Editing a minibinder against a MerR family regulator

The target was a MerR family DNA-binding transcriptional regulator from Actinomycetes.

Target sequence: MSVTTVIGTESGLTVSEVAAQSGVAPSAVRFYERHGVIRAQRTAGNQRRFASDASCRIKVAKLAQRVGLTVKEIAETFDALPPQPQPEEWSRIADHIVTEAEQRVEALKRAIAAMSTGGHLCDIDEALATMP

Starting binder sequence: SKLSKEKAIIAFEIAMIEVGLSPKVVKEILEDFKKDLEEAEDDEDEDGDEVEVADIIEFFDVAGGNKGVYLAKEFKEVLLKVAELLA

Structure prediction before any mutation:
Amino acid sequence: MSVTTVIGTESGLTVSEVAAQSGVAPSAVRFYERHGVIRAQRTAGNQRRFASDASCRIKVAKLAQRVGLTVKEIAETFDALPPQPQPEEWSRIADHIVTEAEQRVEALKRAIAAMSTGGHLCDIDEALATMP
Amino acid sequence: SKLSKEKAIIAFEIAMIEVGLSPKVVKEILEDFKKDLEEAEDDEDEDGDEVEVADIIEFFDVAGGNKGVYLAKEFKEVLLKVAELLA
Repeated sequence: MSVTTVIGTESGLTVSEVAAQSGVAPSAVRFYERHGVIRAQRTAGNQRRFASDASCRIKVAKLAQRVGLTVKEIAETFDALPPQPQPEEWSRIADHIVTEAEQRVEALKRAIAAMSTGGHLCDIDEALATMP
Repeated sequence: SKLSKEKAIIAFEIAMIEVGLSPKVVKEILEDFKKDLEEAEDDEDEDGDEVEVADIIEFFDVAGGNKGVYLAKEFKEVLLKVAELLA
């Protein structure tokens, strides 16, 4: 498959081509375009055409969603990226995602620790107290 | 398996309700899904008026955010049952 800058009505990757490259359904590709994670040019027939970095953006977006970032936050983060991001630009995105994941793990650890030291392991403590 | 667009919308809504999504979240995801069905008609590689059940599952995976991750198995099980009843 040739990578072509979108010029006119027929250049660029179709929804189906991006879906195949990303390993997602066409509806997921359109979802990410609708929400600003990837961008398409439109042909005269209103068909979507994507740049070659679309599948990479989808893969990174899926990873970021697993960490807990909203699609809106991801789109805002990606707004600063050029069409073919340099390794340093992707490194900054990766660092942000890792930082968000670490913060969420630390918050969870603190919450679990607070429940354990409070002597109230929820249903377990209450259940043991009421057993004959 | 495949459903008409109307049946796909119904099956999707039922499955989201059954796995415990709030009415507000269900409405938002369903409106987004309806927009996708309209816009899919513009893409040259899309066929017919039918929707694959697997595509509903994948749409929920991305549109449901963290809920899509944690509810994926239960949603798939419920959706497949509802889709079979509607087919």

All structures and outcomes described here were predicted by a structural model, and none was verified by measurement.

In the first trial, as a result of the binder edits D36P and V62W, predicted affinity decreased sharply. D36 had formed salt bridges with target R30 and R34, while V62 had nestled against target A28, F31 and Y32. The variant could not be placed reliably, so its contacts were unknown. Proline may have disturbed the binder's second helix, or tryptophan may have been too bulky. The starting sequence remained the working design.

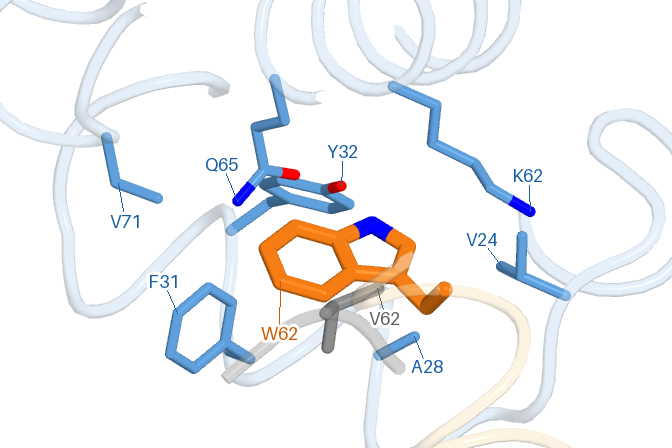
V62W laid onto the earlier design's pose, with the old side chain gray, the new one orange, and target residues including A28, F31 and Y32 blue. Throughout, dashed lines are the polar contacts of just the one model drawn; a bond that most other predictions lack is treated as absent in the text.

The variant with D32L, E39D, D45R and D55S seemed, in the model, to bind less strongly than the working design and was dropped. Leucine at 32 gave up a salt bridge to target R34 and a hydrogen bond to target H35, and arginine at 45 lost the hydrogen bond to target S16. The shorter D39 still paired with target R34 and R48. The lost polar contacts were a plausible cause.

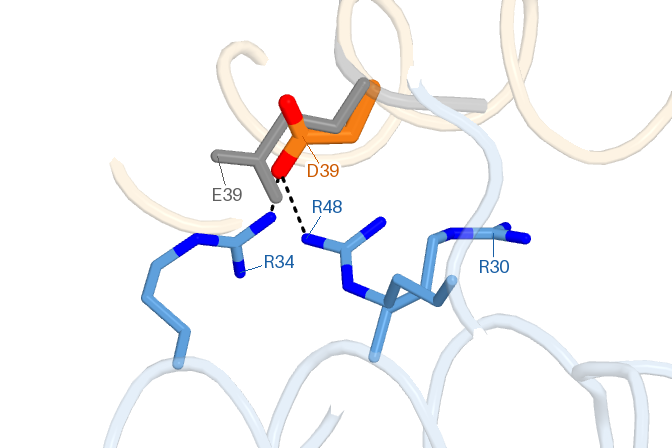
E39D beside target R30, R34 and R48.

With D32K, D36I, A40F and F59W, the predicted interaction lost much of its strength, and the edits were discarded. No trustworthy arrangement of the complex emerged. Binder D32 and D36 had both paired with target R34, so replacing them with a positive and a nonpolar side chain probably weakened the attraction, although the larger aromatic rings could also have interfered.

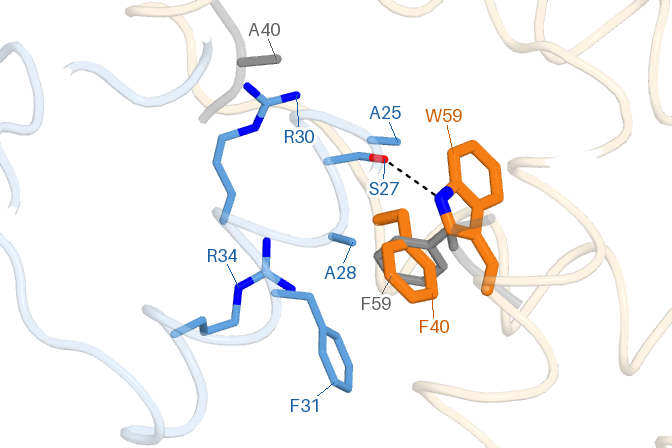
F59W and A40F with target S27, R30, F31 and R34.

For E39D, A40D, E46D and N66D, the model expected binding to fall, so the working design stood. Binder D40 gained a salt bridge to target R42, and D66 reached target V71. However, the shortened acids at 39 and 46 lost their bridges to target R34 and R30, respectively, and binder D43 lost its bridge to target R48. The placement of negative charge appeared to matter more than its amount.

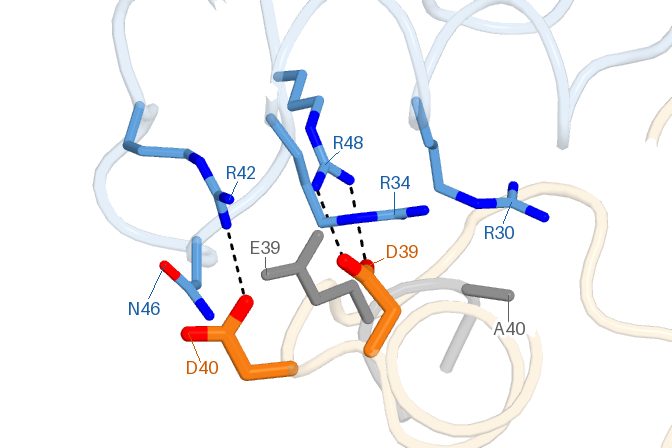
E39D and A40D among target R30, R34, R42, N46 and R48.

Relative to the working design, D36E and N66R seemed to disfavor complex formation in the model and were not kept. The longer E36 added contact with target F31 but lost its salt bridge to target R30. Binder R66 hydrogen-bonded to the backbone of target G68, yet sat near target R104, where repulsion between positive charges may have offset that bond.

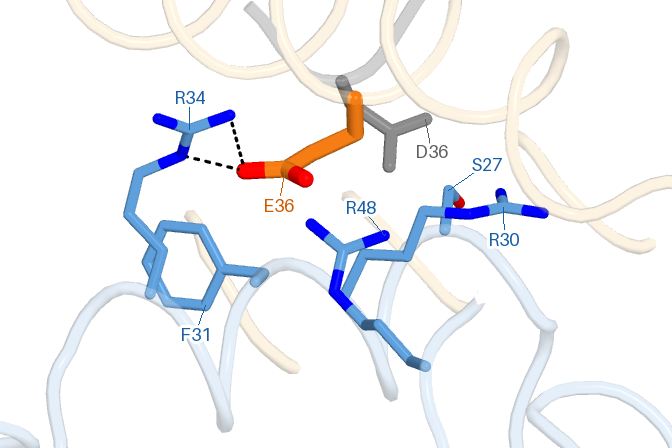
D36E with target S27, R30, F31 and R34.

As a result of E39T, D55N, F59Y and A63I, modelled affinity decreased greatly, and the variant was set aside. Threonine at 39 offered a hydrogen bond to target R48 in place of glutamate's salt bridges to target R34 and R48. Binder Y59 and I63 kept their predecessors' partners, including target F31. The lost charge pairing was the most visible explanation, though no edit was tested alone.

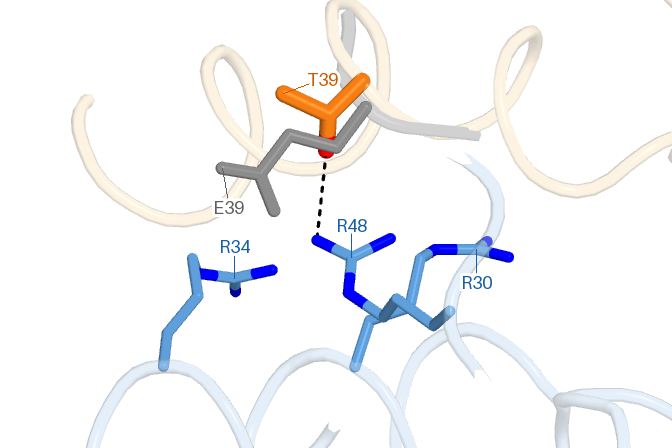
E39T near target R30, R34 and R48.

The E44Y and N66A variant was predicted to bind less strongly than the working design, which stayed in place. In the binder's acidic loop, tyrosine at 44 still rested against target Q47 but could not reproduce the salt bridge to target R49. Alanine at 66 gave up only glancing contacts, making the missing charge the likelier cause.

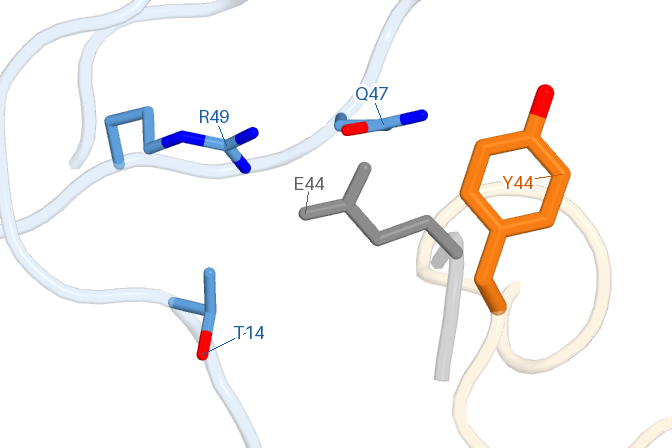
E44Y beside target T14, Q47 and R49.

The computed interaction of the D32E, D42L, E44R and V62F variant lost strength against the working design, and none of these edits was retained. E32 preserved the main partners of D32, but L42 lost a hydrogen bond to target N46 and R44 lost the bridge to target R49. Binder F62 no longer reached target Y32, and binder F59 came away from target S27 and F31, suggesting that the new ring crowded its neighbor.

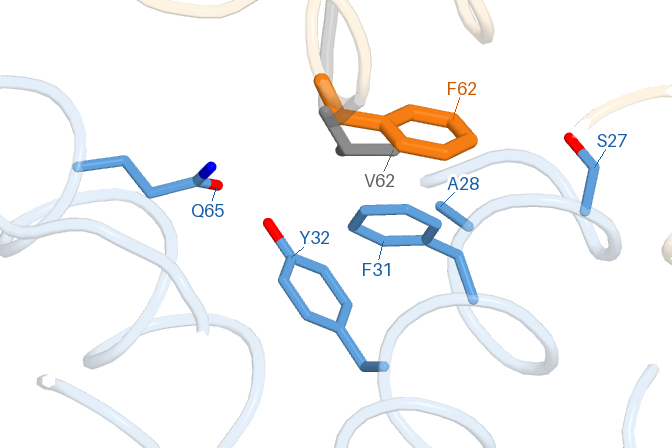
V62F with target S27, A28, F31, Y32 and Q65.

For K35E and D55R, binding was expected to fall, and the pair was rejected. Glutamate at 35 lay against target R34, as lysine had, without forming a salt bridge. Binder D55 had only brushed target A25 and S27, whereas arginine there brought a positive charge close to target R30. That likely repulsion came with a loss of contact between binder F59 and target S27.

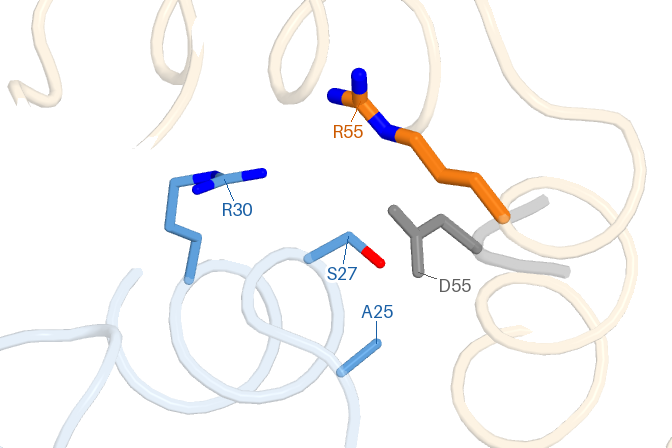
D55R near target A25, S27 and R30.

Compared with the working design, V62W and A63Y were predicted to strongly disfavor complex formation and were left behind. Both rings still touched target F31, but position 62 lost its backbone hydrogen bond to target Q65, and binder F59 lost contact with target F31. As with phenylalanine at 62, extra bulk on this face of the third helix seemed to displace existing contacts.

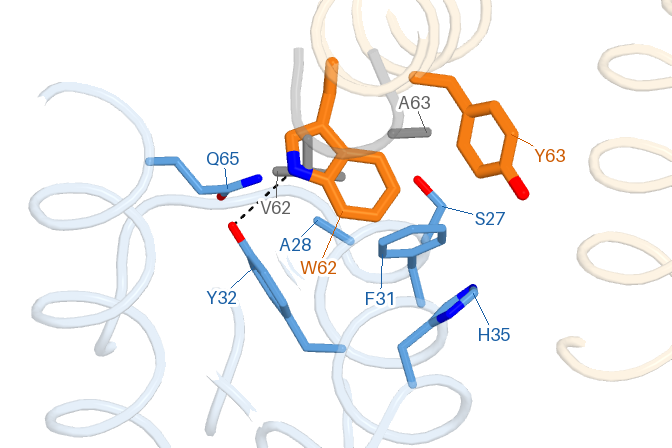
V62W and A63Y with target A28, F31, Y32 and Q65.

Following D43L and E46D, predicted affinity decreased, leaving the working design unchanged. Binder D43 had bridged target R30 and R48 while touching target V15, and leucine merely grazed the surface. Aspartate at 46 kept glutamate's charge but lost the bridge to target R30, presumably because it was one carbon shorter. Both edits thus removed links between the loop and the target's arginines.

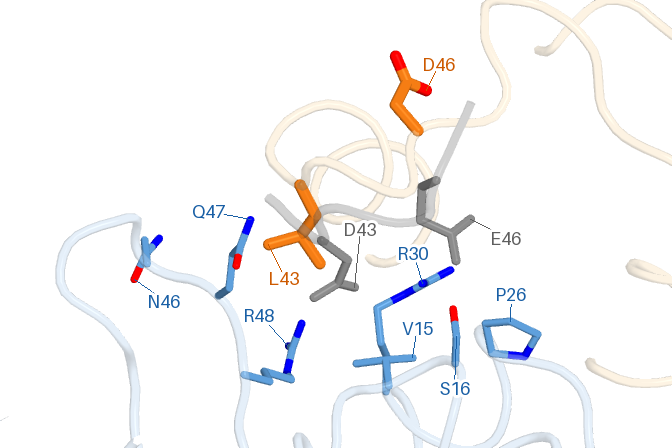
D43L and E46D with target V15, P26, R30 and R48.

The variant carrying E39D, E44D, E46D and V62F appeared in the model to bind less strongly than the working design and was not adopted. D44 traded its salt bridge to target R49 for hydrogen bonds to target T14 and S16. D46 again let go of target R30, although binder D45 picked it up. F62 again missed target Y32, and binder F59 lost target F31. The loop's new contacts apparently did not cover these losses.

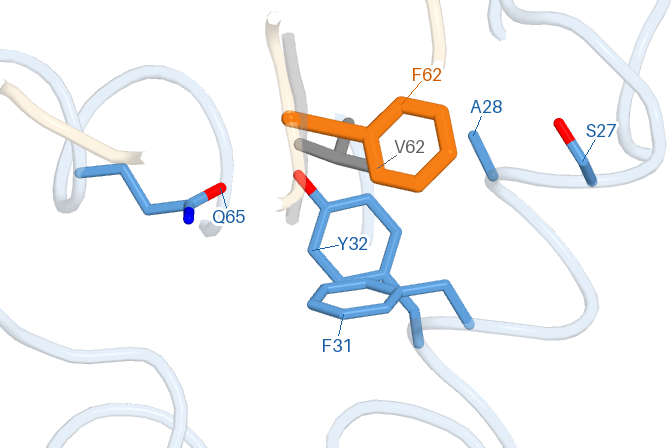
V62F among target S27, A28, F31 and Y32.

With S4T, D32E, G65L and K73P, the predicted interaction gained strength, and this variant became the working design. Glycine at 65 had hardly met the target, whereas leucine lay against target Q65 and R66, whose side chains offer nonpolar carbons below their polar tips. Neighboring binder N66 gained contact with target F31 and V71, including a hydrogen bond to the V71 backbone. E32 kept the links to target R34 and H35, and binder T4 and P73 made no lasting contact. The added packing around 65 was a plausible source of the gain, but it was not isolated.

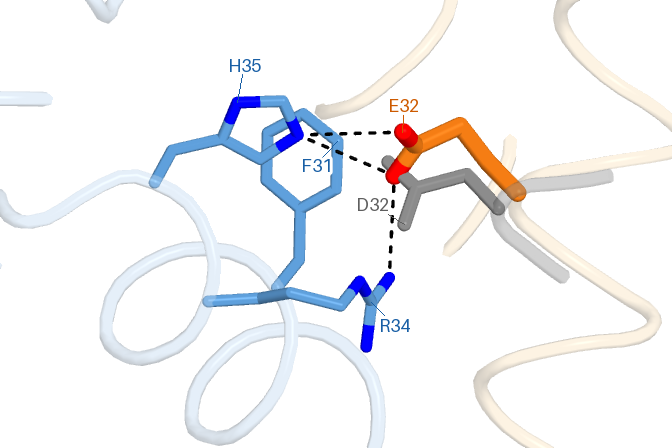
D32E beside target F31, R34 and H35.

For F59S, V62I, L65S and N66H, the model expected binding to fall far below that of the new working design, which was kept. The serines at 59 and 65 gave up most of the packing against target S27, F31, Q65 and R66. Binder I62 lost target A28, and H66 lost the hydrogen bond to target V71. The third helix probably covered the target's nonpolar surface much less well.

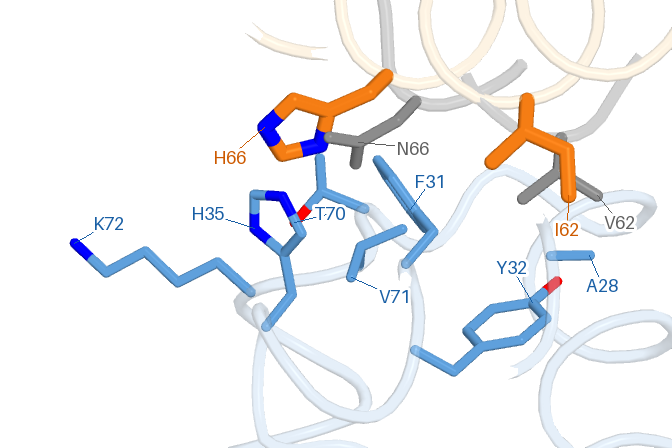
V62I and N66H with target A28, F31, Y32 and V71.

Relative to the working design, K35G, D36E, D42P and L65V seemed to heavily disfavor the modelled complex and were discarded. Binder G35 lost contact with target R34, P42 lost bonds to target R42 and N46, and V65 no longer reached target R66. New contacts from binder E36 and E41 did not compensate. Glycine and proline also tend to destabilize helices, which may have added to the cost.

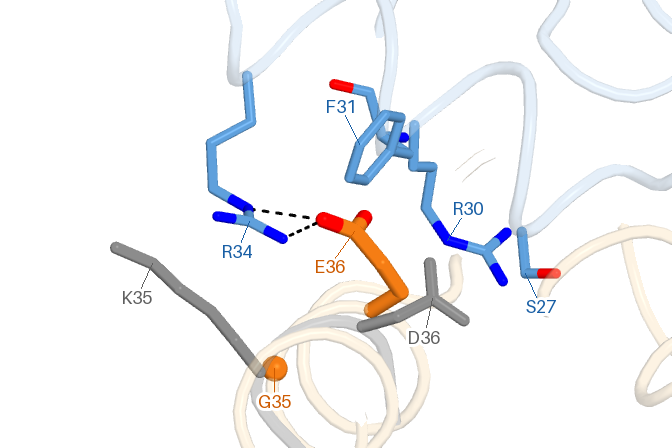
D36E and K35G with target S27, R30, F31 and R34.

As a result of D36N, D43E, A63G and L65H, computed affinity decreased, and the set was not carried forward. N36 exchanged a salt bridge to target R30 for hydrogen bonds with target S27 and R30. E43 also lost its bridge to target R30, G63 nearly left target F31, and H65 lost target R66. Reduced packing, reduced charge pairing or both could have been responsible.

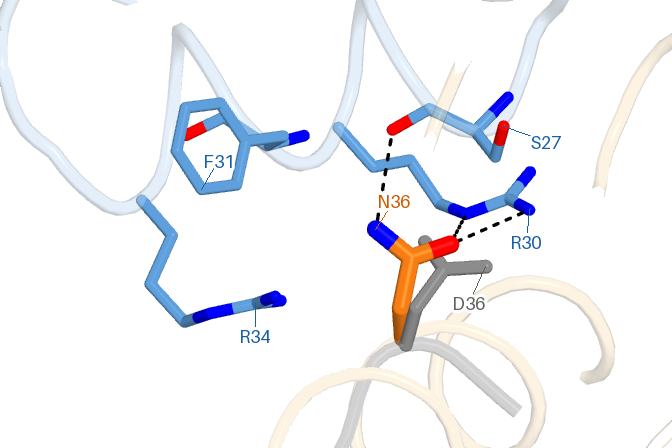
D36N near target S27, R30, F31 and R34.

The D36N and E58S variant was predicted to bind more strongly than the working design and replaced it. N36 again hydrogen-bonded to target R30 and the backbone of target S27, while S58 kept glutamate's hydrogen bond to the backbone of target A25. Binder E32, A40 and D55 gained contact with target H35, R30 and A25, respectively, suggesting a closer fit. Because N36 made the same contacts in the preceding trial, that loss probably arose from its companion edits. The gain here could not be assigned to either edit alone.

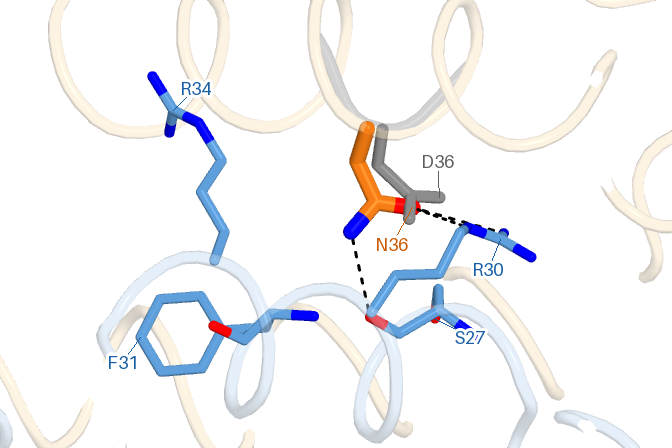
D36N with target S27, R30, F31 and R34.

With A40V, D42L, E46Q and D61R, the modelled interaction lost a great deal of strength, and the working design was retained. The variant's position on the target was too uncertain to yield contacts. Binder D42 and E46 had paired with target R42 and R30, and binder D61 with target K62 and R66. Neutralizing the first two acids and reversing the third likely undermined the charge match.

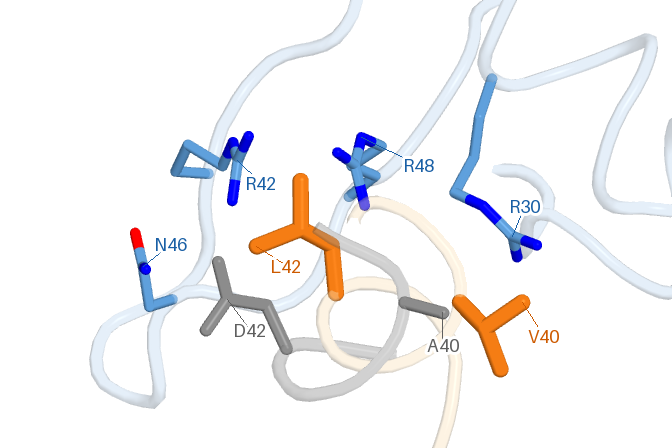
D42L and A40V laid onto the earlier design's pose, with target R30, R42, N46 and R48.

For E32R and E46D, the model expected binding to fall steeply, and both edits were dropped. Arginine at 32 kept a hydrogen bond to target H35 but lost the salt bridge to target R34 and the packing against target F31 and H35. D46 lost target P26 and R30, lacking a stable partner as in every earlier trial of that edit. Charge at 32 and reach at 46 may both have mattered.

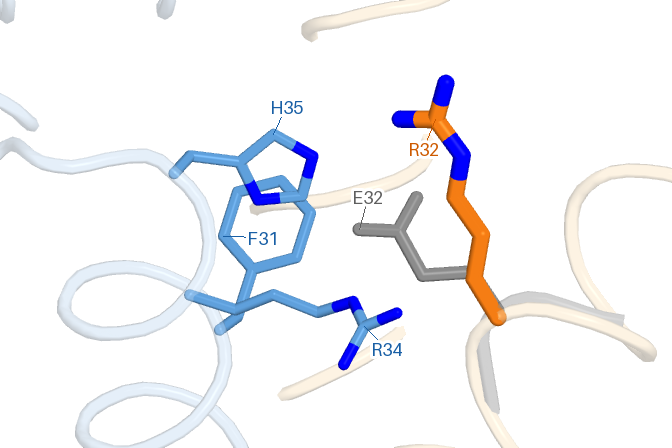
E32R beside target F31, R34 and H35.

The best design overall carried S4T, D32E, D36N, E58S, G65L and K73P. It was predicted to bind far better than the starting design, with a confidently modelled interface.

Final binder sequence: SKLTKEKAIIAFEIAMIEVGLSPKVVKEILEEFKKNLEEAEDDEDEDGDEVEVADIISFFDVAGLNKGVYLAPEFKEVLLKVAELLA

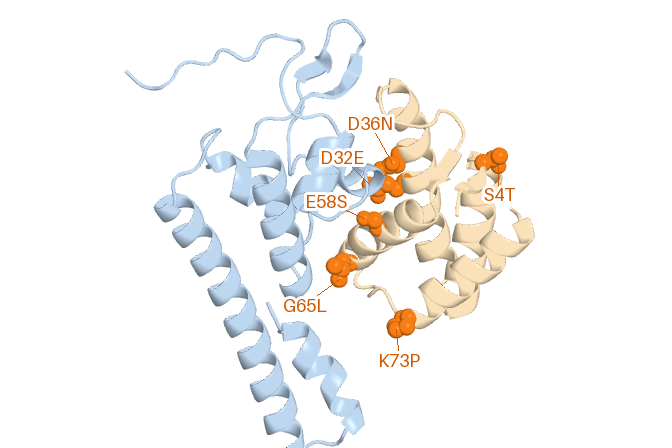
The whole final complex, with the target pale blue, the binder pale orange, and side chains that differ from the start as orange spheres.

Although edits were always tested in groups, the predictions favored a recognizable binder. Its second helix and the following loop presented acids to the target's arginines: glutamate at 32 and 39 for target R34, aspartate at 42 for target R42, aspartate at 43 for target R30 and R48, and glutamate at 44 and 46 for target R49 and R30. On the third helix, binder D55 paired with target R30, and D61 with target K62 and R66. Not every acid was needed, since neutral hydrogen-bonding side chains, asparagine at 36 and serine at 58, were favored together.

The predictions also favored closely fitted nonpolar side chains, with binder F59, V62 and A63 around target F31, and leucine at 65 against target Q65 and R66. Beside these, asparagine at 66 bonded to the backbone of target V71. The predictions weighed against variants that put positive charges near the target's arginines, shortened the glutamates at 39, 44 or 46, placed aromatic rings at 62 or 63, reduced the packing at 59 or 65, or introduced proline or glycine into the second helix.